# Mutating a minibinder against an Arsenophonus LuxR-type protein

The target is an HTH luxR-type domain-containing protein from Arsenophonus, and the sequence used may cover only one domain of it. Its site combines an N-terminal stretch (M1 to F12), a segment from Y31 to L35, and a largely hydrophobic helical surface from V67 to L82. Charged residues on the site include R33 and E70.

Target sequence: MIRPDDGDFSLFYPIFPELSNKEIDTAMWLYLRFLPKNIATLRGIRTDSVQKQLGSIMEKLQVHSKVELEAVIARRVLIFALCPGALVKI

Starting binder, a 77-residue minibinder: SAEELIEELEEDVEEFIELVKEAEKKGIIGERIAGVAVMYAKNTVHLAEENKDDEEEIEEEIEKVKSQIEILKEKLN

The predicted pose of the binder on its target:
């Protein structure tokens, strides 16, 4: 698994206005295909805390499955990459 | 078969990465975001190779990558 050296996702905070910065960090690790227990290690928190964050993220983004969540995140990352001013249209 | 699906995913991921790097070279995508997108794509293939038994999941990943390729191609026109 390939990951960024510093784990700094602050560049992506604007594309998720629904989420807290901590939730965005977790969403970005999930985007990079890391499992909840690996995310917990990377963030220095408990695995059940990551699972609670994922539940909150899913509620706020109005998705009902891991597959839907991953698709929404991937689409926002791509749209932000191509059109930084289009954040509200995602 | 799983092997055929993984070959298709690898081909699609290669195309996705080429388009992301082209967009970066043209100044459309920033370096940091392009790097994160390339990591996503390479890690997607890695997970599919580790989970060959779940062909339905591999098909879903192929669909996601193809959808993103279409968006990239539209913006690069």
């Amino acid at each position: 698994m390939i990951r960024p050296d510093d784990g700094d996702f602050s560049l992506f905070y604007p594309i998720f206005p629904e989420l807290s910065n901590k939730e965005i960090d977790t969403a970005m690790w999930l985007y990079l295909r890391f499992l909840p227990k690996n995310i917990a290690t990377l963030r220095g928190i408990r695995t059940d805390s990551v699972q609670k964050q994922l539940g909150s993220i899913m509620e706020k983004l109005q998705v009902h499955s891991k597959v839907e969540l991953e698709a929404v995140i991937a689409r926002r990352v791509l749209i932000f990459a191509l059109c930084p001013g289009a954040l509200v249209k995602i | 078969s799983a092997e055929e699906l993984i070959e298709e995913l690898e081909e699609d991921v290669e195309e996705f990465i080429e388009l992301v790097k082209e967009a970066e070279k043209k100044g459309i995508i920033g370096e940091r975001i392009a790097g994160v997108a390339v990591m996503y794509a390479k890690n997607t293939v890695h997970l599919a190779e580790e989970n060959k038994d779940d062909e339905e999941e591999i098909e879903e990943e192929i669909e996601k990558v193809k959808s993103q390729i279409e968006i990239l191609k539209e913006k690069l026109n």

The binder's helix 2 lies against the target's N-terminal stretch and Y31 to R33, while its helix 3 runs from the target's V67 to L82. All structures and binding effects described here are computed, not measured in a laboratory. Each step mutates the best design so far, called the reference, and is compared with it.

## Step 1: I33L+V36Y

For the I33L+V36Y variant, we expect stronger binding than for the starting design. Both positions lie in helix 2. Leucine keeps isoleucine's contacts with target L11, F12, F80 and A81. Valine touched target F12 and Y31, whereas tyrosine packs against P4, F9, F12 and L32 and hydrogen-bonds to the D8 backbone. Binder R32 loses its salt bridge to target D6.

The tyrosine's longer reach plausibly secures the target's N-terminal stretch, although neither mutation is tested alone. Both are carried forward in the new reference.

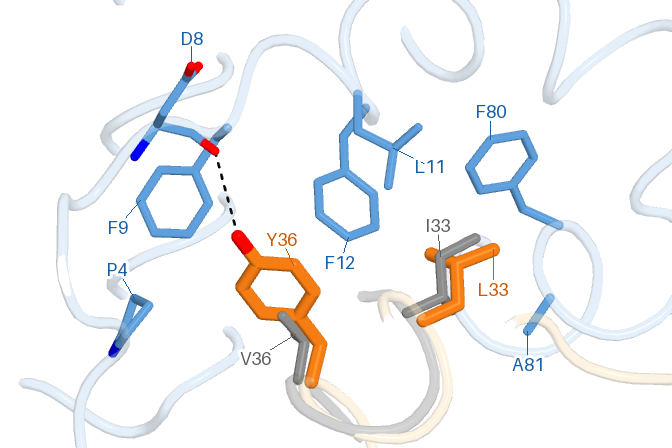
I33L+V36Y beside target P4, D8, F9, L11, F12, F80 and A81, with old side chains gray, new ones orange and target residues blue. Dashes in these pictures mark polar contacts in a single prediction; the text follows the consensus of the predictions, so the two can differ.

## Step 2: L33W+E61R

The L33W+E61R binder is predicted to bind far more weakly than the reference. No reliable complex emerges, so the new contacts are unknown. Tryptophan may be too bulky for the hydrophobic patch that binder L33 occupies. In helix 3, arginine replaces a glutamate that formed a salt bridge with target R33. Either change could be responsible, and neither is kept.

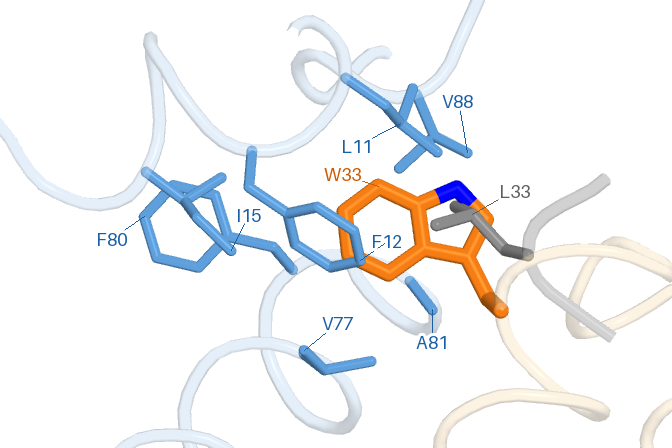
L33W among target residues including L11, F12, F80 and A81.

## Step 3: I29E

With I29E, the binder is predicted to bind much worse. The isoleucine sits in the loop before helix 2 and rests on target A81 and L82, but glutamate retains only A81. Binder I28 picks up L82, while binder Y40 loses target A74. A carboxylate is probably a poor cover for this nonpolar surface, and the reference stands.

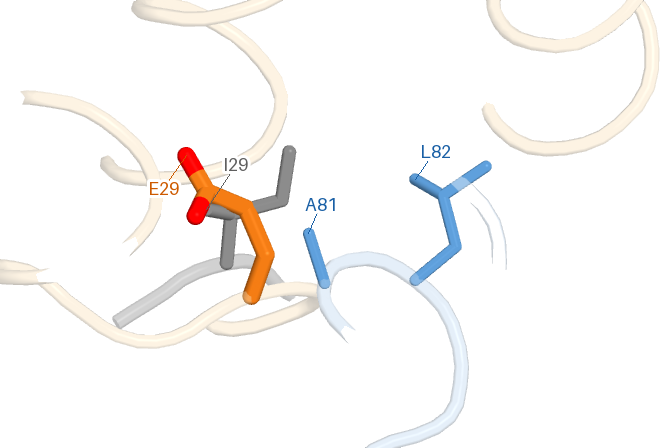
I29E next to target A81 and L82.

## Step 4: K42W

The computed consequence of K42W for complex formation is a loss. Lysine and tryptophan both touch target I2 from helix 2, so the large ring finds no new partner. Further along the helix, binder R32 loses target L11 and binder L33 loses target F80. This suggests that the bulk disturbs how the helix sits, and lysine is retained.

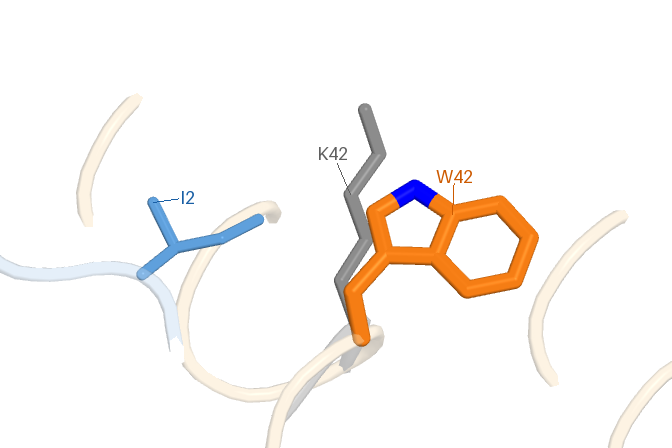
K42W next to target I2.

## Step 5: T44A

For T44A, we expect weaker binding than for the reference. This helix 2 threonine hydrogen-bonds to target R33, which alanine only grazes. Binder L47 gains a contact with target M1, and binder Y36 loses one with target L32. The missing hydroxyl is the simplest explanation, so threonine stays.

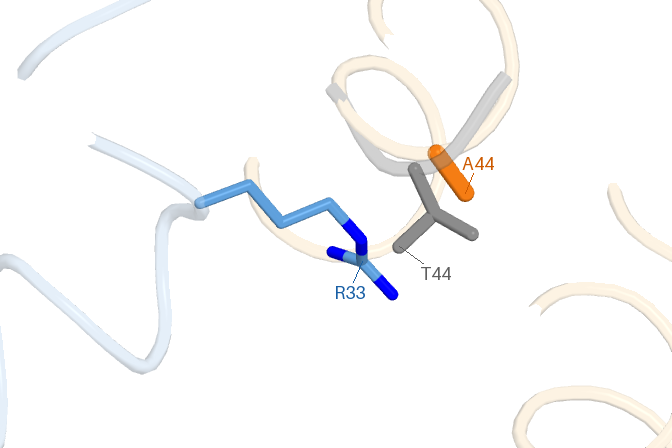
T44A beside target R33.

## Step 6: E61P

The E61P binder is predicted to bind far more weakly than the reference, and its placement on the target is uncertain. The glutamate paired with target R33, despite lying near the like-charged target E70. Proline cannot form that salt bridge and also lacks the backbone NH needed within a helix. Both effects may contribute, and the mutation is dropped.

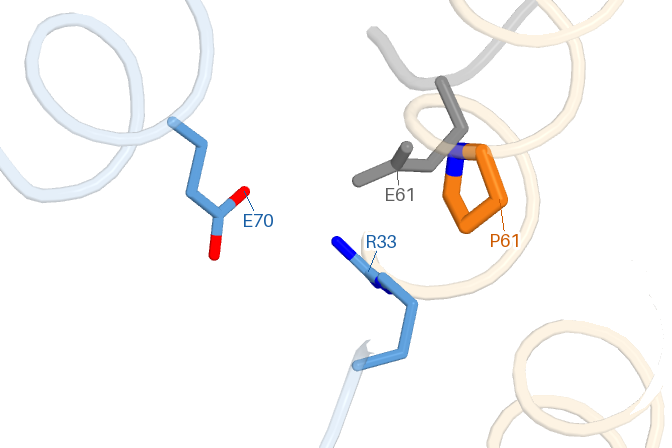
E61P with target R33 and E70.

## Step 7: I29E+E61K

If I29E+E61K is introduced, predicted binding becomes much worse, with no dependable binding geometry. The pair removes the loop's hydrophobic contact with target A81 and L82 and reverses the charge facing target R33. Since I29E already causes a large predicted loss alone, this step says little about lysine at position 61. The reference is unchanged.

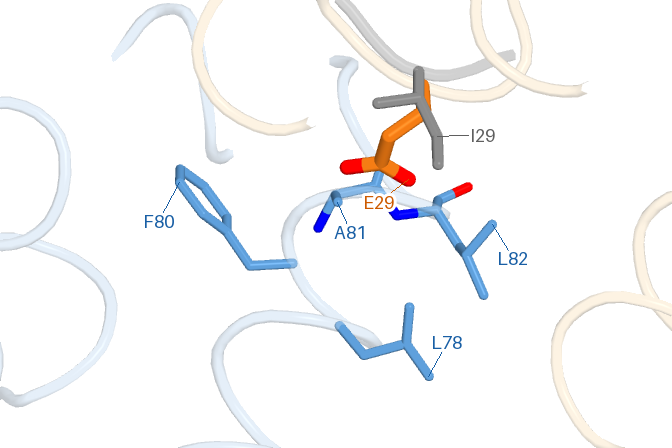
I29E near target L78, F80, A81 and L82, with the variant laid onto the earlier design's pose.

## Step 8: E61R

E61R alone brings a large predicted loss in binding. Arginine gives up the salt bridge to target R33, forms one with E70, packs against V67 and comes close to the positive K66. Helix 2 contacts rearrange too: binder R32, Y36 and M39 lose target L11, F9 and P4, respectively, while Y36 gains target Y31 and M39 gains target L32.

Pairing with E70 apparently cannot replace pairing with R33, which every variant tried at position 61 sacrifices. E61R could also account for step 2 by itself, leaving the effect of L33W unresolved. Glutamate is retained.

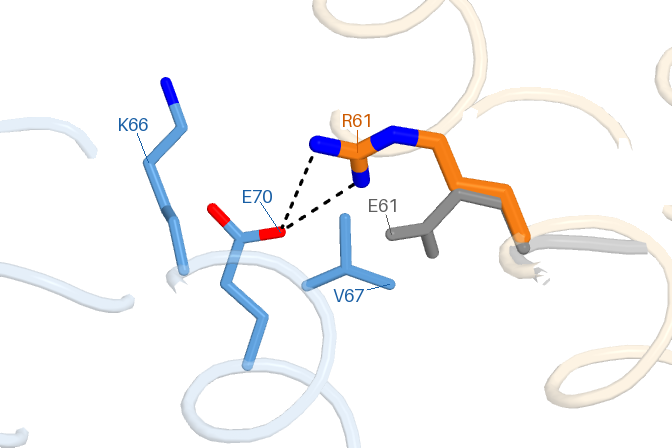
E61R near target K66, V67 and E70, with the old binder laid onto the new pose.

## Step 9: E60V

For the E60V variant, we expect stronger binding than for the reference. The helix 3 glutamate packed against target V67, whereas valine makes only marginal contact with it, so the contacts do not explain the gain. Removing a charge from beside a hydrophobic residue, in an acidic stretch of the binder, may help. E60V joins I33L+V36Y in the new reference.

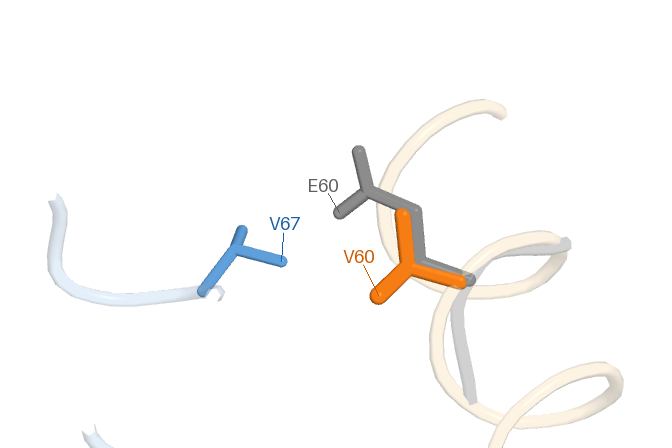
E60V next to target V67.

## Step 10: S67D+L72Q

The S67D+L72Q binder is predicted to bind far more weakly than the reference, and no trustworthy complex is obtained. In helix 3, the serine only brushed target R75, while the leucine packed against L78 and L82. Aspartate could in principle pair with R75, but it is a poor helix former, and glutamine puts a polar group against the target's leucines. Their effects cannot be separated, and both are discarded.

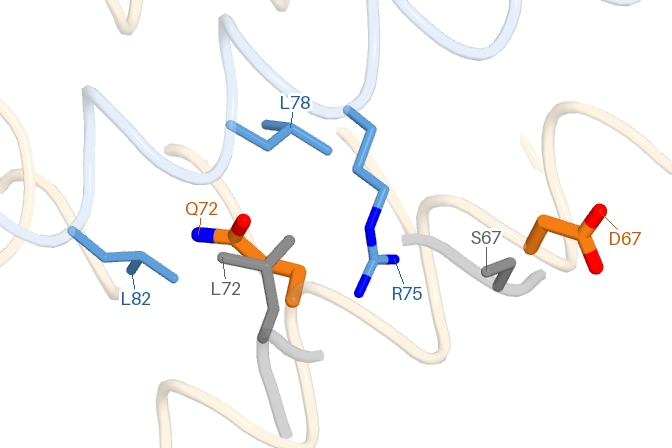
S67D+L72Q with target R75, L78 and L82.

## Step 11: A37G

With A37G, the binder is predicted to bind much worse. Both alanine and glycine make only faint contact with target Y31, and binder Y36 gains a hydrogen bond to the target's D8 backbone, so the contacts do not account for the loss. Glycine may destabilize helix 2 immediately beside Y36. Alanine stays.

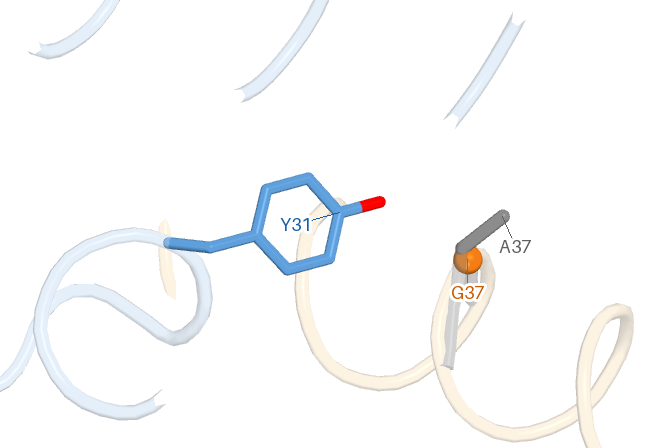
A37G beside target Y31.

## Step 12: Y40F+I71M

Y40F+I71M makes essentially no difference to predicted binding. In helix 2, phenylalanine keeps tyrosine's contacts with target Y31 and R33 and adds A74. In helix 3, methionine keeps isoleucine's contact with target L78 and adds I79. Binder Q68 gains target A74, while binder K64 loses target A71.

The tyrosine hydroxyl appears dispensable and position 71 seems to accept another hydrophobic side chain, although opposing effects could cancel. The pair is not carried forward.

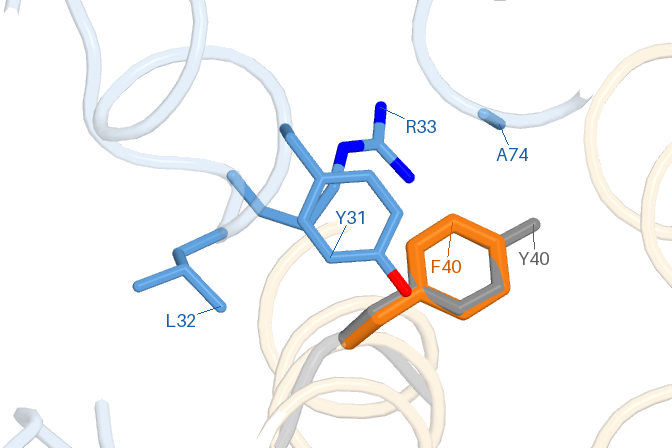
Y40F with target Y31, L32, R33 and A74.

## Step 13: Y40K

For Y40K, we expect much weaker binding than for the reference. Lysine still reaches target Y31 and R33, but replaces an aromatic face with a flexible, positively charged chain beside an arginine. Binder I29 loses target L82. Binder E57 and E61 are no longer close to target E70, and Y36 hydrogen-bonds to the target's D8 backbone, but these changes do not compensate.

Together with step 12, this suggests that position 40 suits an aromatic ring. Tyrosine is retained.

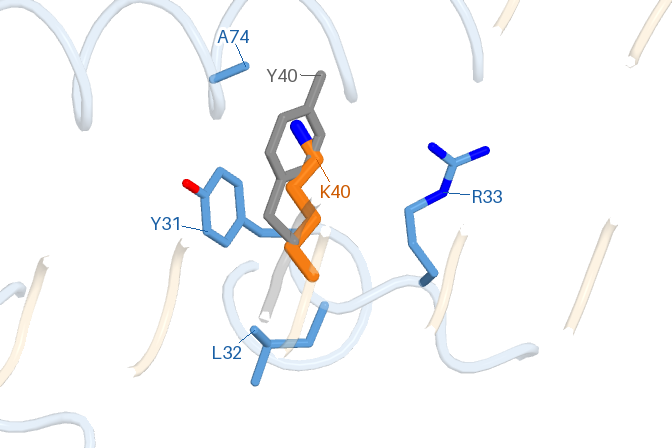
Y40K with target Y31, L32, R33 and A74.

## Step 14: Q68H

The Q68H binder is predicted to bind far more weakly than the reference. The helix 3 glutamine packed against target L78, but the variant cannot be placed reliably enough to assign contacts. A rigid imidazole ring may not fit where the flexible glutamine did. The reference stands.

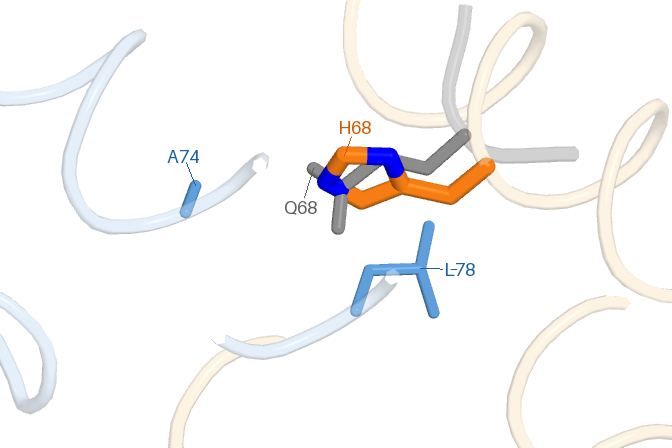
Q68H near target A74 and L78.

## Step 15: Q68L+L72F

If Q68L+L72F is introduced, predicted binding is again much worse, and the complex is poorly defined. Both original residues touched target L78, and binder L72 also touched L82. The replacements are hydrophobic, so matching the surface's chemistry is apparently not enough, and shape may matter as well. Neither mutation is isolated, and neither is kept.

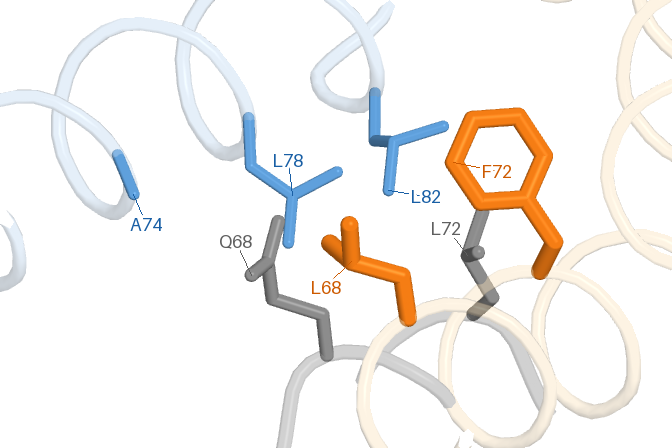
Q68L+L72F with target A74, L78 and L82.

## Step 16: G30K+T44A

The computed consequence of G30K+T44A is a large loss in binding. The loop glycine had no consistent partner, while lysine reaches target P84. Alanine again forfeits the hydrogen bond to target R33, although the backbone of binder Y40 now makes one. Binder L47 gains target M1, while binder Y36 and K64 lose target L32 and A71, respectively.

T44A alone gave a smaller predicted loss, against an earlier reference. G30K may therefore add a penalty, perhaps because the loop needs glycine's backbone freedom. Both mutations are dropped.

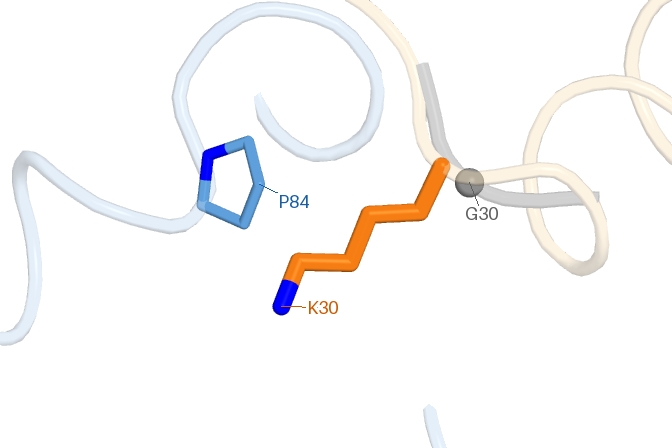
G30K beside target P84.

## Step 17: L33R

For L33R, we expect much weaker binding than for the reference. Arginine keeps leucine's contacts with target L11, F80 and A81 but loses F12, while binder Y36 gains a hydrogen bond to the target's D8 backbone. Placing a charge in this hydrophobic patch without an acidic partner is the likely cost. Leucine stays.

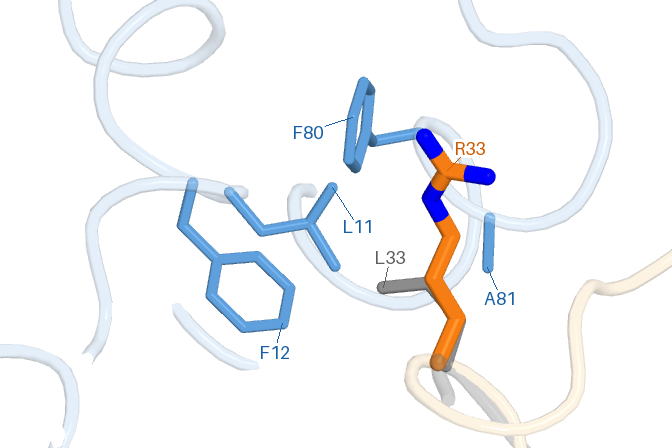
L33R among target L11, F12, F80 and A81.

## Final design

The best design is the reference from step 9, carrying I33L+V36Y+E60V. It is predicted to bind far better than the starting design, and its interface is modelled with confidence.

Final sequence: SAEELIEELEEDVEEFIELVKEAEKKGIIGERLAGYAVMYAKNTVHLAEENKDDEEEIEVEIEKVKSQIEILKEKLN

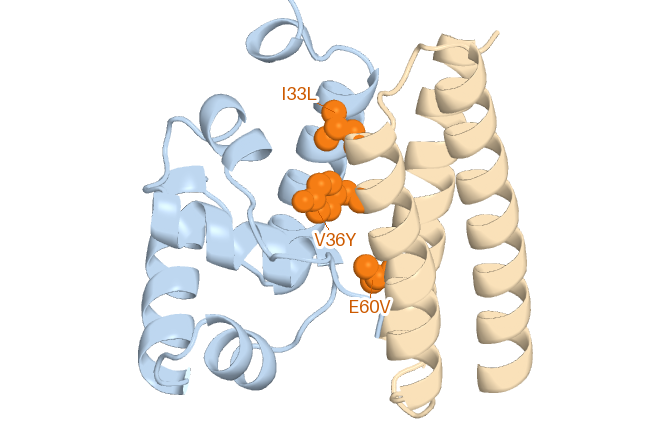
The whole final complex, with the target pale blue, the binder pale orange and the side chains of I33L+V36Y+E60V as orange spheres.

## What the predictions favor

The predictions favor aliphatic side chains at binder position 29, against target A81 and L82, and at position 33, against target L11, F12, F80 and A81. Paired with leucine at 33, tyrosine at 36 is favored, reaching into the target's N-terminal stretch. Position 40 suits an aromatic ring against target Y31 and R33.

Target R33 is the main polar anchor, best served by threonine at binder position 44 and glutamate at 61. Binder N43, with hydrogen bonds to the target's backbone, and K64, with a salt bridge to target E70, also contribute contacts but are untested. In helix 3, valine is favored over glutamate at 60. Binder Q68 and L72 are best preserved against target L78 and L82, though the evidence for L72 comes only from paired mutations. Position 71 appears to accept isoleucine or methionine.

The predictions argue against charges at binder positions 29, 33 and 40, arginine or proline at 61, glycine at 37, tryptophan at 42 and histidine at 68. They favor keeping side chains matched to the site in both shape and chemistry, since extra contacts alone do not reliably improve computed binding.